Editing a nanobody against the Sneathiella UPF0235 protein GQF03_13670

The target, UPF0235 protein GQF03_13670, had the sequence: MTLPIRKSDDGVLLDIRLSPNAAQNRIETIFIDGEGRPRLKVKVTAVPEKGKANGALVKLLSKSIKHARGSFDIIAGKLDRNKTVLVKGDPSETEAELKLWLEQF

The starting nanobody, numbered sequentially along its chain, was: QVQLQESGGGLVQAGGSLRLSCAASGSFLHIYETDWDRQAPGKQRELVATIDSRGNTEYADSVKGRFTISRDNAKNTVYLQMNSLKPEDTAVYYCNALIKVERNLQYEYWGQGTQVTVSS

Predicted complex (target, then binder):
């Protein structure tokens, strides 16, 4: 299993590596980090300060997955480039949806 | 078995230049992306520059126009040319690479870091 997702009671957790100050907002690829954890690499143009990069991340995920922004919570790593995002919904339905969505990267 | 080795750090006066190297060891490497990060004491690690497999580059605003990232594919080496250095550039510089060693999966590797000290 190489996907950066796992089910939770409230939906699915998505593990992210966020790169701020990028030239474009872009969801890049899945990789395995140095501790063996799969992560989705995401680039945003926004600066890291004052939650701007976090807001840009949620906006980009919302547009790509086609869920309302309120469906996404950053539950870990708010001040870190390594983040965990909760995608709210039925855990099994959301996991199936995200597995298909991740195939494009 | 893949290792990243940074080199080229040191002590330099403000206005000076340094070139950092990040060499990847190993056979049959496909490097998806290489980043240079830096970390000053007591500060968070920040992204400095990126070069992807197609040669596209990105830079932090604080270094644009002064730093240039480049790659020599034959040597599996990425360079960071740092010109017009300032005391605020003082940090440990780390390379980070996403490398596809086998199959379709990228793995992250980090170097140990190289110290850059810019005196006023």
């Amino acid at each position: 299993m190489t996907l950066p997702i796992r089910k939770s009671d409230d939906g699915v957790l998505l593990d992210i590596r966020l790169s701020p100050n990028a030239a474009q907002n872009r969801i890049e690829t899945i990789f395995i980090d140095g501790e063996g954890r799969p992560r989705l690499k995401v680039k945003v143009t926004a600066v890291p300060e004052k939650g701007k990069a976090n807001g840009a991340l949620v906006k980009l995920l919302s547009k790509s997955i086609k869920h309302a922004r309120g469906s996404f919570d950053i539950i870990a790593g708010k001040l870190d480039r390594n983040k965990t995002v909760l995608v709210k919904g039925d855990p099994s339905e959301t996991e199936a949806e995200l597995k298909l969505w991740l195939e494009q990267f | 078995q893949v290792q990243l080795q940074e080199s080229g750090g040191g002590l330099v006066q403000a206005g000076g230049s340094l070139r950092l190297s990040c060499a990847a060891s190993g056979s049959f490497l496909h490097i998806y992306e290489t980043d240079w990060d830096r970390q000053a004491p007591g500060k968070q690690r920040e992204l400095v520059a990126t070069i992807d497999s197609r040669g596209n580059t990105e830079y932090a605003d604080s270094v644009k126009g002064r730093f240039t990232i480049s790659r020599d594919n034959a040597k599996n080496t990425v360079y960071l040319q740092m010109n017009s250095l300032k005391p605020e550039d003082t940090a440990v510089y780390y390379c980070n690479a996403l490398i596809k060693v086998e199959r379709n999966l990228q793995y992250e590797y980090w170097g140990q870091g190289t110290q850059v000290t810019v005196s006023s």

All structures and effects were computed by a predictive model, and none was confirmed by experiment.

The first step, Thr50Met + Tyr59Asn, scored below the starting design. These CDR2 residues had only grazed target Lys43 and Asn21, and neither replacement made a steady contact. Binder Asp35 gained a salt bridge to target Arg81, but binder Tyr32 lost its hydrogen bond to target Glu28 and its packing on Thr29, which may have cost more. The start remained the running best.

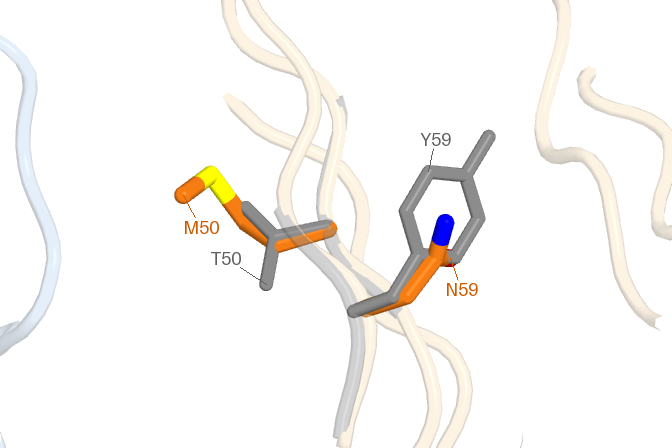
Thr50Met + Tyr59Asn, with the old binder laid onto the new pose, old side chains gray and new ones orange; target residues, blue in other close-ups, are too distant to appear. Only one of the repeated predictions is pictured each time, with dashes for its possible hydrogen bonds; the description keeps to bonds found in a majority of the models.

Asp35Ser + Glu58Gln left the score about level. CDR1 position 35 gave up a salt bridge to target Lys41, and CDR2 position 58 one to Lys43. Gln58 still packed on target Ala22 and added a hydrogen bond to the Pro20 backbone, while binder Tyr32 again lost its contacts. Neither bridge appeared essential, but the edits were not kept.

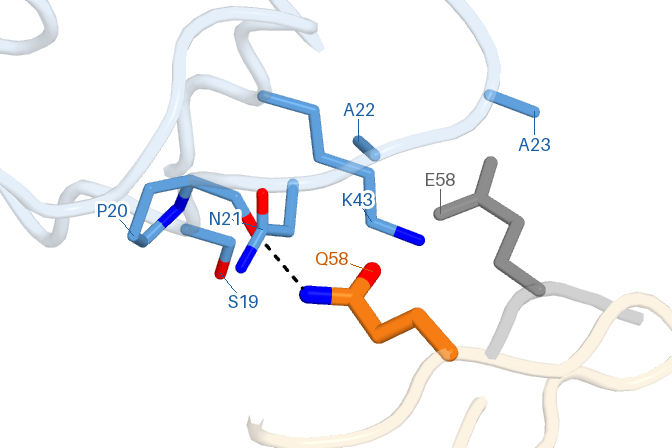
Glu58Gln beside target Pro20, Ala22 and Lys43.

Glu58Ser + Gln106Trp also made little difference to the prediction and was set aside. The short serine lost the bridge to target Lys43 and only brushed Asn21 and Ala22. In CDR3, Trp106 lost the hydrogen bond to target Thr29 but retained packing on Phe31 and a backbone hydrogen bond with Ile32, which may have sufficed to hold the loop.

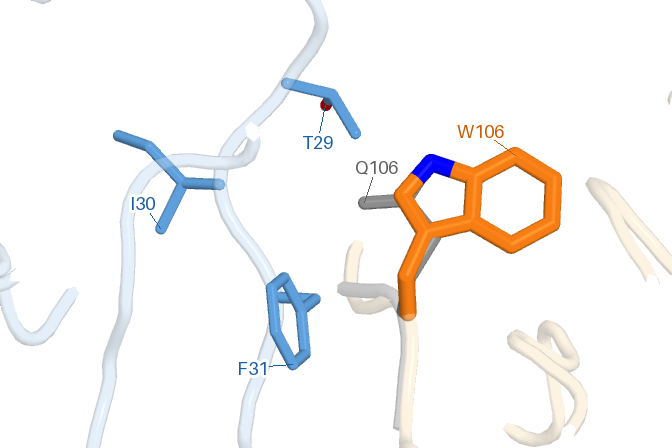
Gln106Trp beside target Thr29 and Phe31.

With Glu33Tyr + Glu58Ile, predicted affinity decreased sharply, and the model could not place the binder reliably. Glu33 in CDR1 had formed salt bridges with target Lys41 and Lys43, and Glu58 with Lys43. Since position 58 had already tolerated losing its charge, Glu33 was the likelier cause, although isoleucine may have contributed.

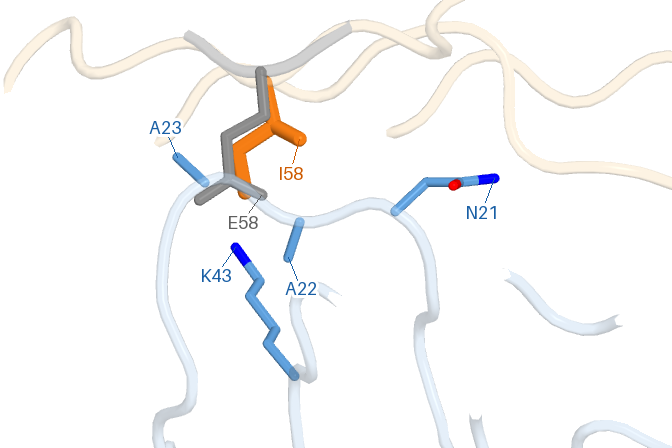
Glu58Ile, laid onto the earlier pose, near target Ala22 and Lys43.

Leu98Ile + Gln106Lys came out ahead in the prediction and became the running best. Both edits lay in CDR3. Ile98 kept leucine's packing on target Phe31 and also reached Lys41. Lys106 preserved glutamine's contacts and added packing on target Thr29, as suits a long carbon chain with a polar tip. Binder Glu33 also no longer lay near the like-charged target Glu28. Either edit could have supplied the gain.

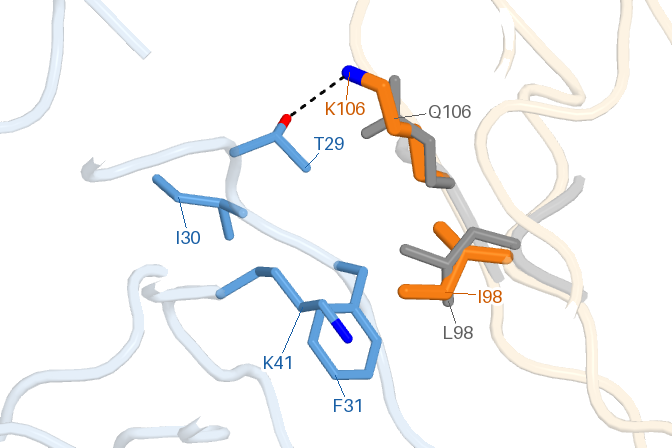
Leu98Ile + Gln106Lys beside target Thr29, Phe31 and Lys41.

Arg54Leu + Ile98Tyr scored far below the new running best. Leucine removed a CDR2 positive charge from the vicinity of target Arg26, and Tyr98 added a hydrogen bond to Arg17 while still packing on Phe31 and Lys41. However, binder Tyr32 lost its hydrogen bond to target Glu28, and binder Glu33 again approached that acid. The bulky ring may have shifted the interface.

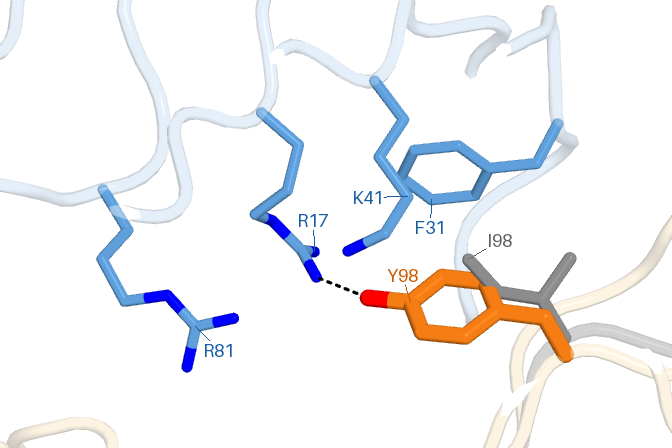
Ile98Tyr among target Arg17, Phe31 and Lys41.

The predicted effect of Tyr32Ser + Lys106Val was strongly negative. In CDR1, serine made neither of tyrosine's contacts with target Glu28 and Thr29. Val106 retained target Phe31 and the backbone bond with Ile32, but lost both its packing and its hydrogen bond at Thr29. Shortening both side chains probably left this stretch of target strand poorly held.

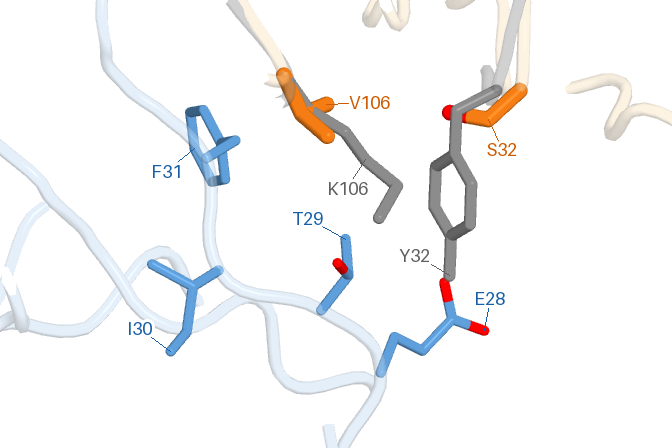
Tyr32Ser + Lys106Val beside target Glu28, Thr29 and Phe31.

Glu33Tyr + Arg54Val was far inferior by the score. Val54 made no steady contact. Tyr33 packed on target Glu28 and Thr29 and hydrogen bonded to Glu28, while binder Tyr32 lost its own bond to that residue. The salt bridges to target Lys41 and Lys43 were gone. This second large loss with Glu33Tyr suggested that a neutral ring could not replace an acid facing two lysines.

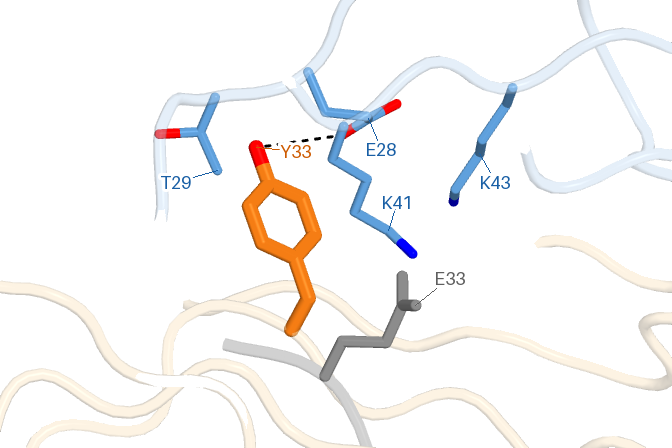
Glu33Tyr among target Glu28, Thr29, Lys41 and Lys43.

Predicted affinity increased with Arg54Gly + Tyr107Arg, and both edits were carried forward. Arg107 in CDR3 packed on target Ile32 as tyrosine had, while Gly54 removed the charge near target Arg26 without making a contact. Relief of repulsion was plausible but unproven, because leucine and valine had removed the same charge in pairs that scored poorly.

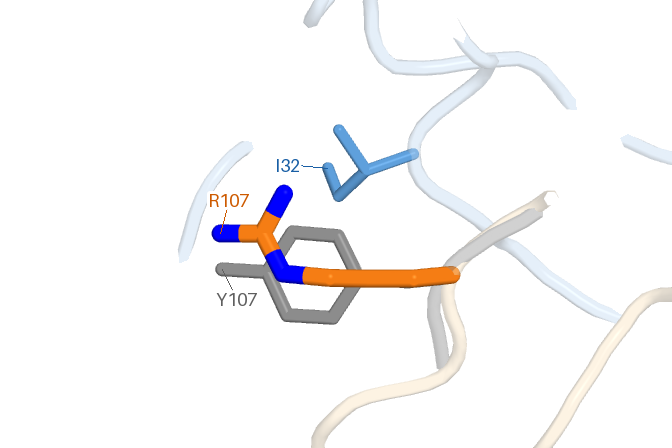
Tyr107Arg against target Ile32.

Asp35Pro + Ile98Lys came out far behind in the prediction, with no dependable binding pose. In the running best, Asp35 bridged to target Arg81, and Ile98 packed on Phe31 and Lys41. Serine had been tolerated at 35, but proline lacks a backbone hydrogen bond donor and could have distorted the nanobody. Lysine may also have been repelled by nearby target cations.

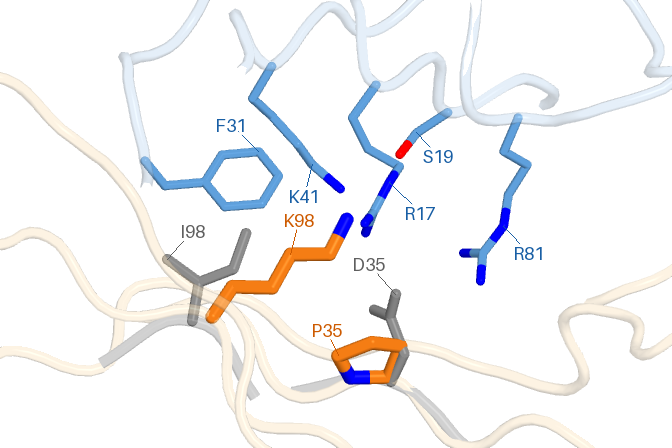
Asp35Pro + Ile98Lys, laid onto the earlier pose, near target Arg17, Phe31, Lys41 and Arg81.

Tyr32Arg + Ile98Arg scored about the same as the running best and was not adopted. Arg32 made no steady contact, and Arg98 packed on target Phe31 but sat near the like charges of Arg17 and Lys41. Several CDR3 contacts lapsed, while binder Glu58 regained its bridge to target Lys43 and binder Leu105 packed on target Ile32. The contacts did not readily explain the tie, but neither losing Tyr32 nor placing a cation at 98 was always costly.

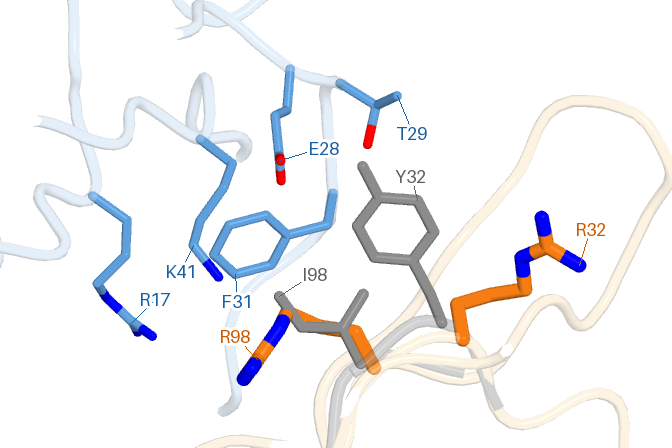
Tyr32Arg + Ile98Arg near target Arg17, Glu28, Phe31 and Lys41.

His30Gly + Glu58Asp was superior by the score and became the running best. CDR1 position 30 had no steady contact before or after. Asp58, like the glutamate it replaced, packed on target Ala22 and hydrogen bonded to the Ala23 backbone. The new contact lay elsewhere, between binder framework residue Leu47 and target Ser19. The shorter acid may have let the surfaces settle closer, or glycine may have eased the loop's conformation.

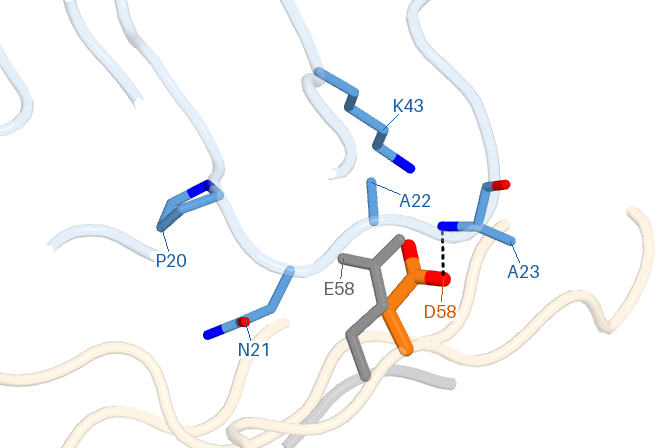
Glu58Asp beside target Ala22 and Ala23.

The pair Ile98Leu + Lys106Trp scored far below this design. Leu98 touched the same target residues as isoleucine, Phe31 and Lys41, whereas Trp106 lost both the hydrogen bond and the packing at Thr29. That pointed to position 106, although tryptophan had been tolerated in place of glutamine. Undoing both edits of an earlier gain could not separate their contributions.

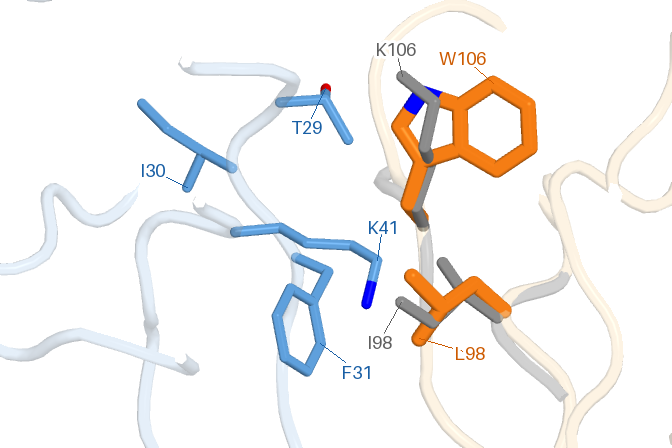
Ile98Leu + Lys106Trp beside target Thr29, Phe31 and Lys41.

Tyr32Thr + Tyr59His had a large negative predicted effect. Thr32 lost the contacts with target Glu28 and Thr29, His59 lost a faint touch on Asn21, and binder Leu47 left target Ser19. A small residue at 32 had now twice accompanied a steep drop, whereas long arginine had not, suggesting that size mattered there.

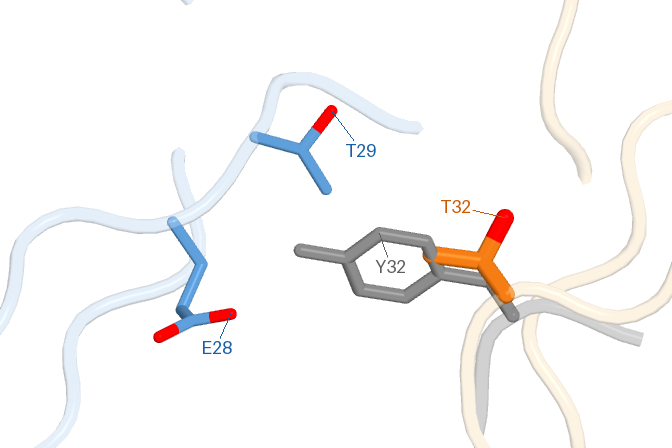
Tyr32Thr beside target Glu28 and Thr29.

Predicted affinity decreased with Thr50Leu + Asn104Val. Val104 in CDR3 gave up only a marginal contact with target Met1. Leu50 packed on target Lys43, which threonine had merely grazed, but binder Leu47 lost target Ser19 and binder Ile98 lost target Lys41. As with methionine earlier, a larger side chain at 50 may have disturbed contacts elsewhere.

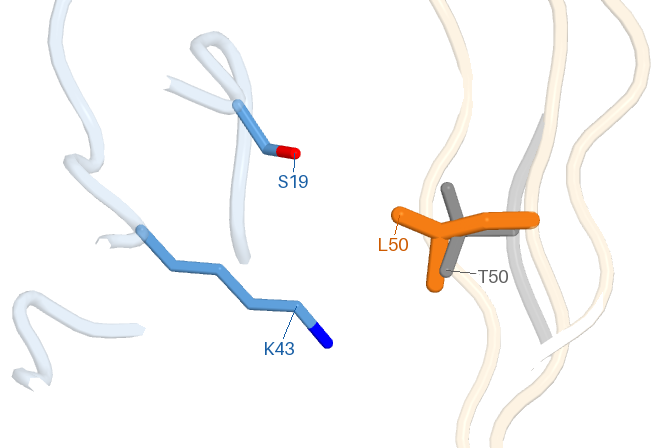
Thr50Leu near target Ser19 and Lys43.

Ile98Tyr + Arg107Gly came out far behind in the prediction. Gly107 surrendered most of the packing on target Ile32. Tyr98 again bonded to target Arg17, and binder Tyr32 again lost its bond to target Glu28. The repetition suggested that tyrosine at 98 bought one hydrogen bond at the expense of another, though glycine may have shared the blame.

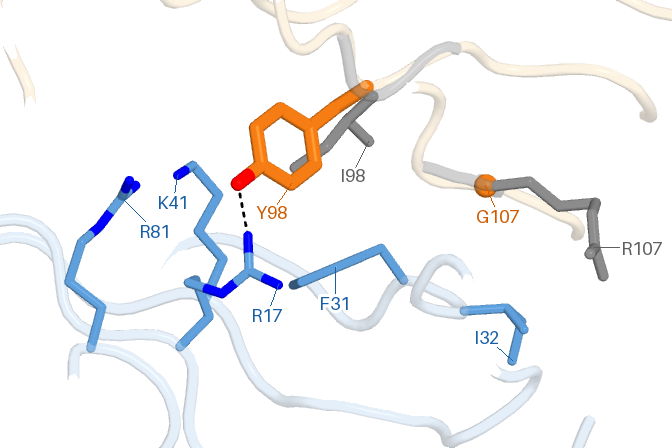
Ile98Tyr + Arg107Gly near target Arg17, Phe31, Ile32 and Lys41.

The best design overall carried Leu98Ile + Gln106Lys, Arg54Gly + Tyr107Arg and His30Gly + Glu58Asp. It scored far above the start and had a confidently predicted interface.

Its sequence was: QVQLQESGGGLVQAGGSLRLSCAASGSFLGIYETDWDRQAPGKQRELVATIDSGGNTDYADSVKGRFTISRDNAKNTVYLQMNSLKPEDTAVYYCNAIIKVERNLKREYWGQGTQVTVSS

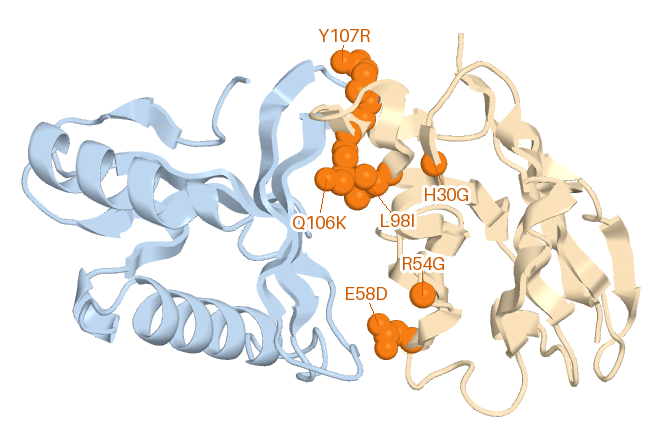
The final complex, with the target pale blue, the binder pale orange and side chains that differ from the start as orange spheres.

The predictions favored a binder that gripped the target strand from Glu28 to Asp33. Binder Lys106 and Glu108 made backbone hydrogen bonds with target Ile32, Arg107 packed against it, and Ile98, Lys106 and Glu108 covered target Phe31. Position 106 did best with a long, polar-tipped side chain reaching target Thr29, and position 98 with a compact hydrophobic one. Tyrosine suited position 32, opposite target Glu28, although arginine was tolerated.

Acids complemented the target's positive charges: binder Glu33 faced Lys41 and Lys43, framework Asp37 faced Arg81, and Glu108 faced Arg17. The last two, never edited, remained untested. A short acid at 58 suited the target loop at Ala22 and Ala23, and glycine was favored at 30 and 54, though every edit was judged as part of a pair. The predictions argued against tyrosine at 33 or 98, small residues at 32, larger hydrophobic residues at 50 and, less certainly, proline at 35, glycine at 107, and valine or tryptophan in place of Lys106.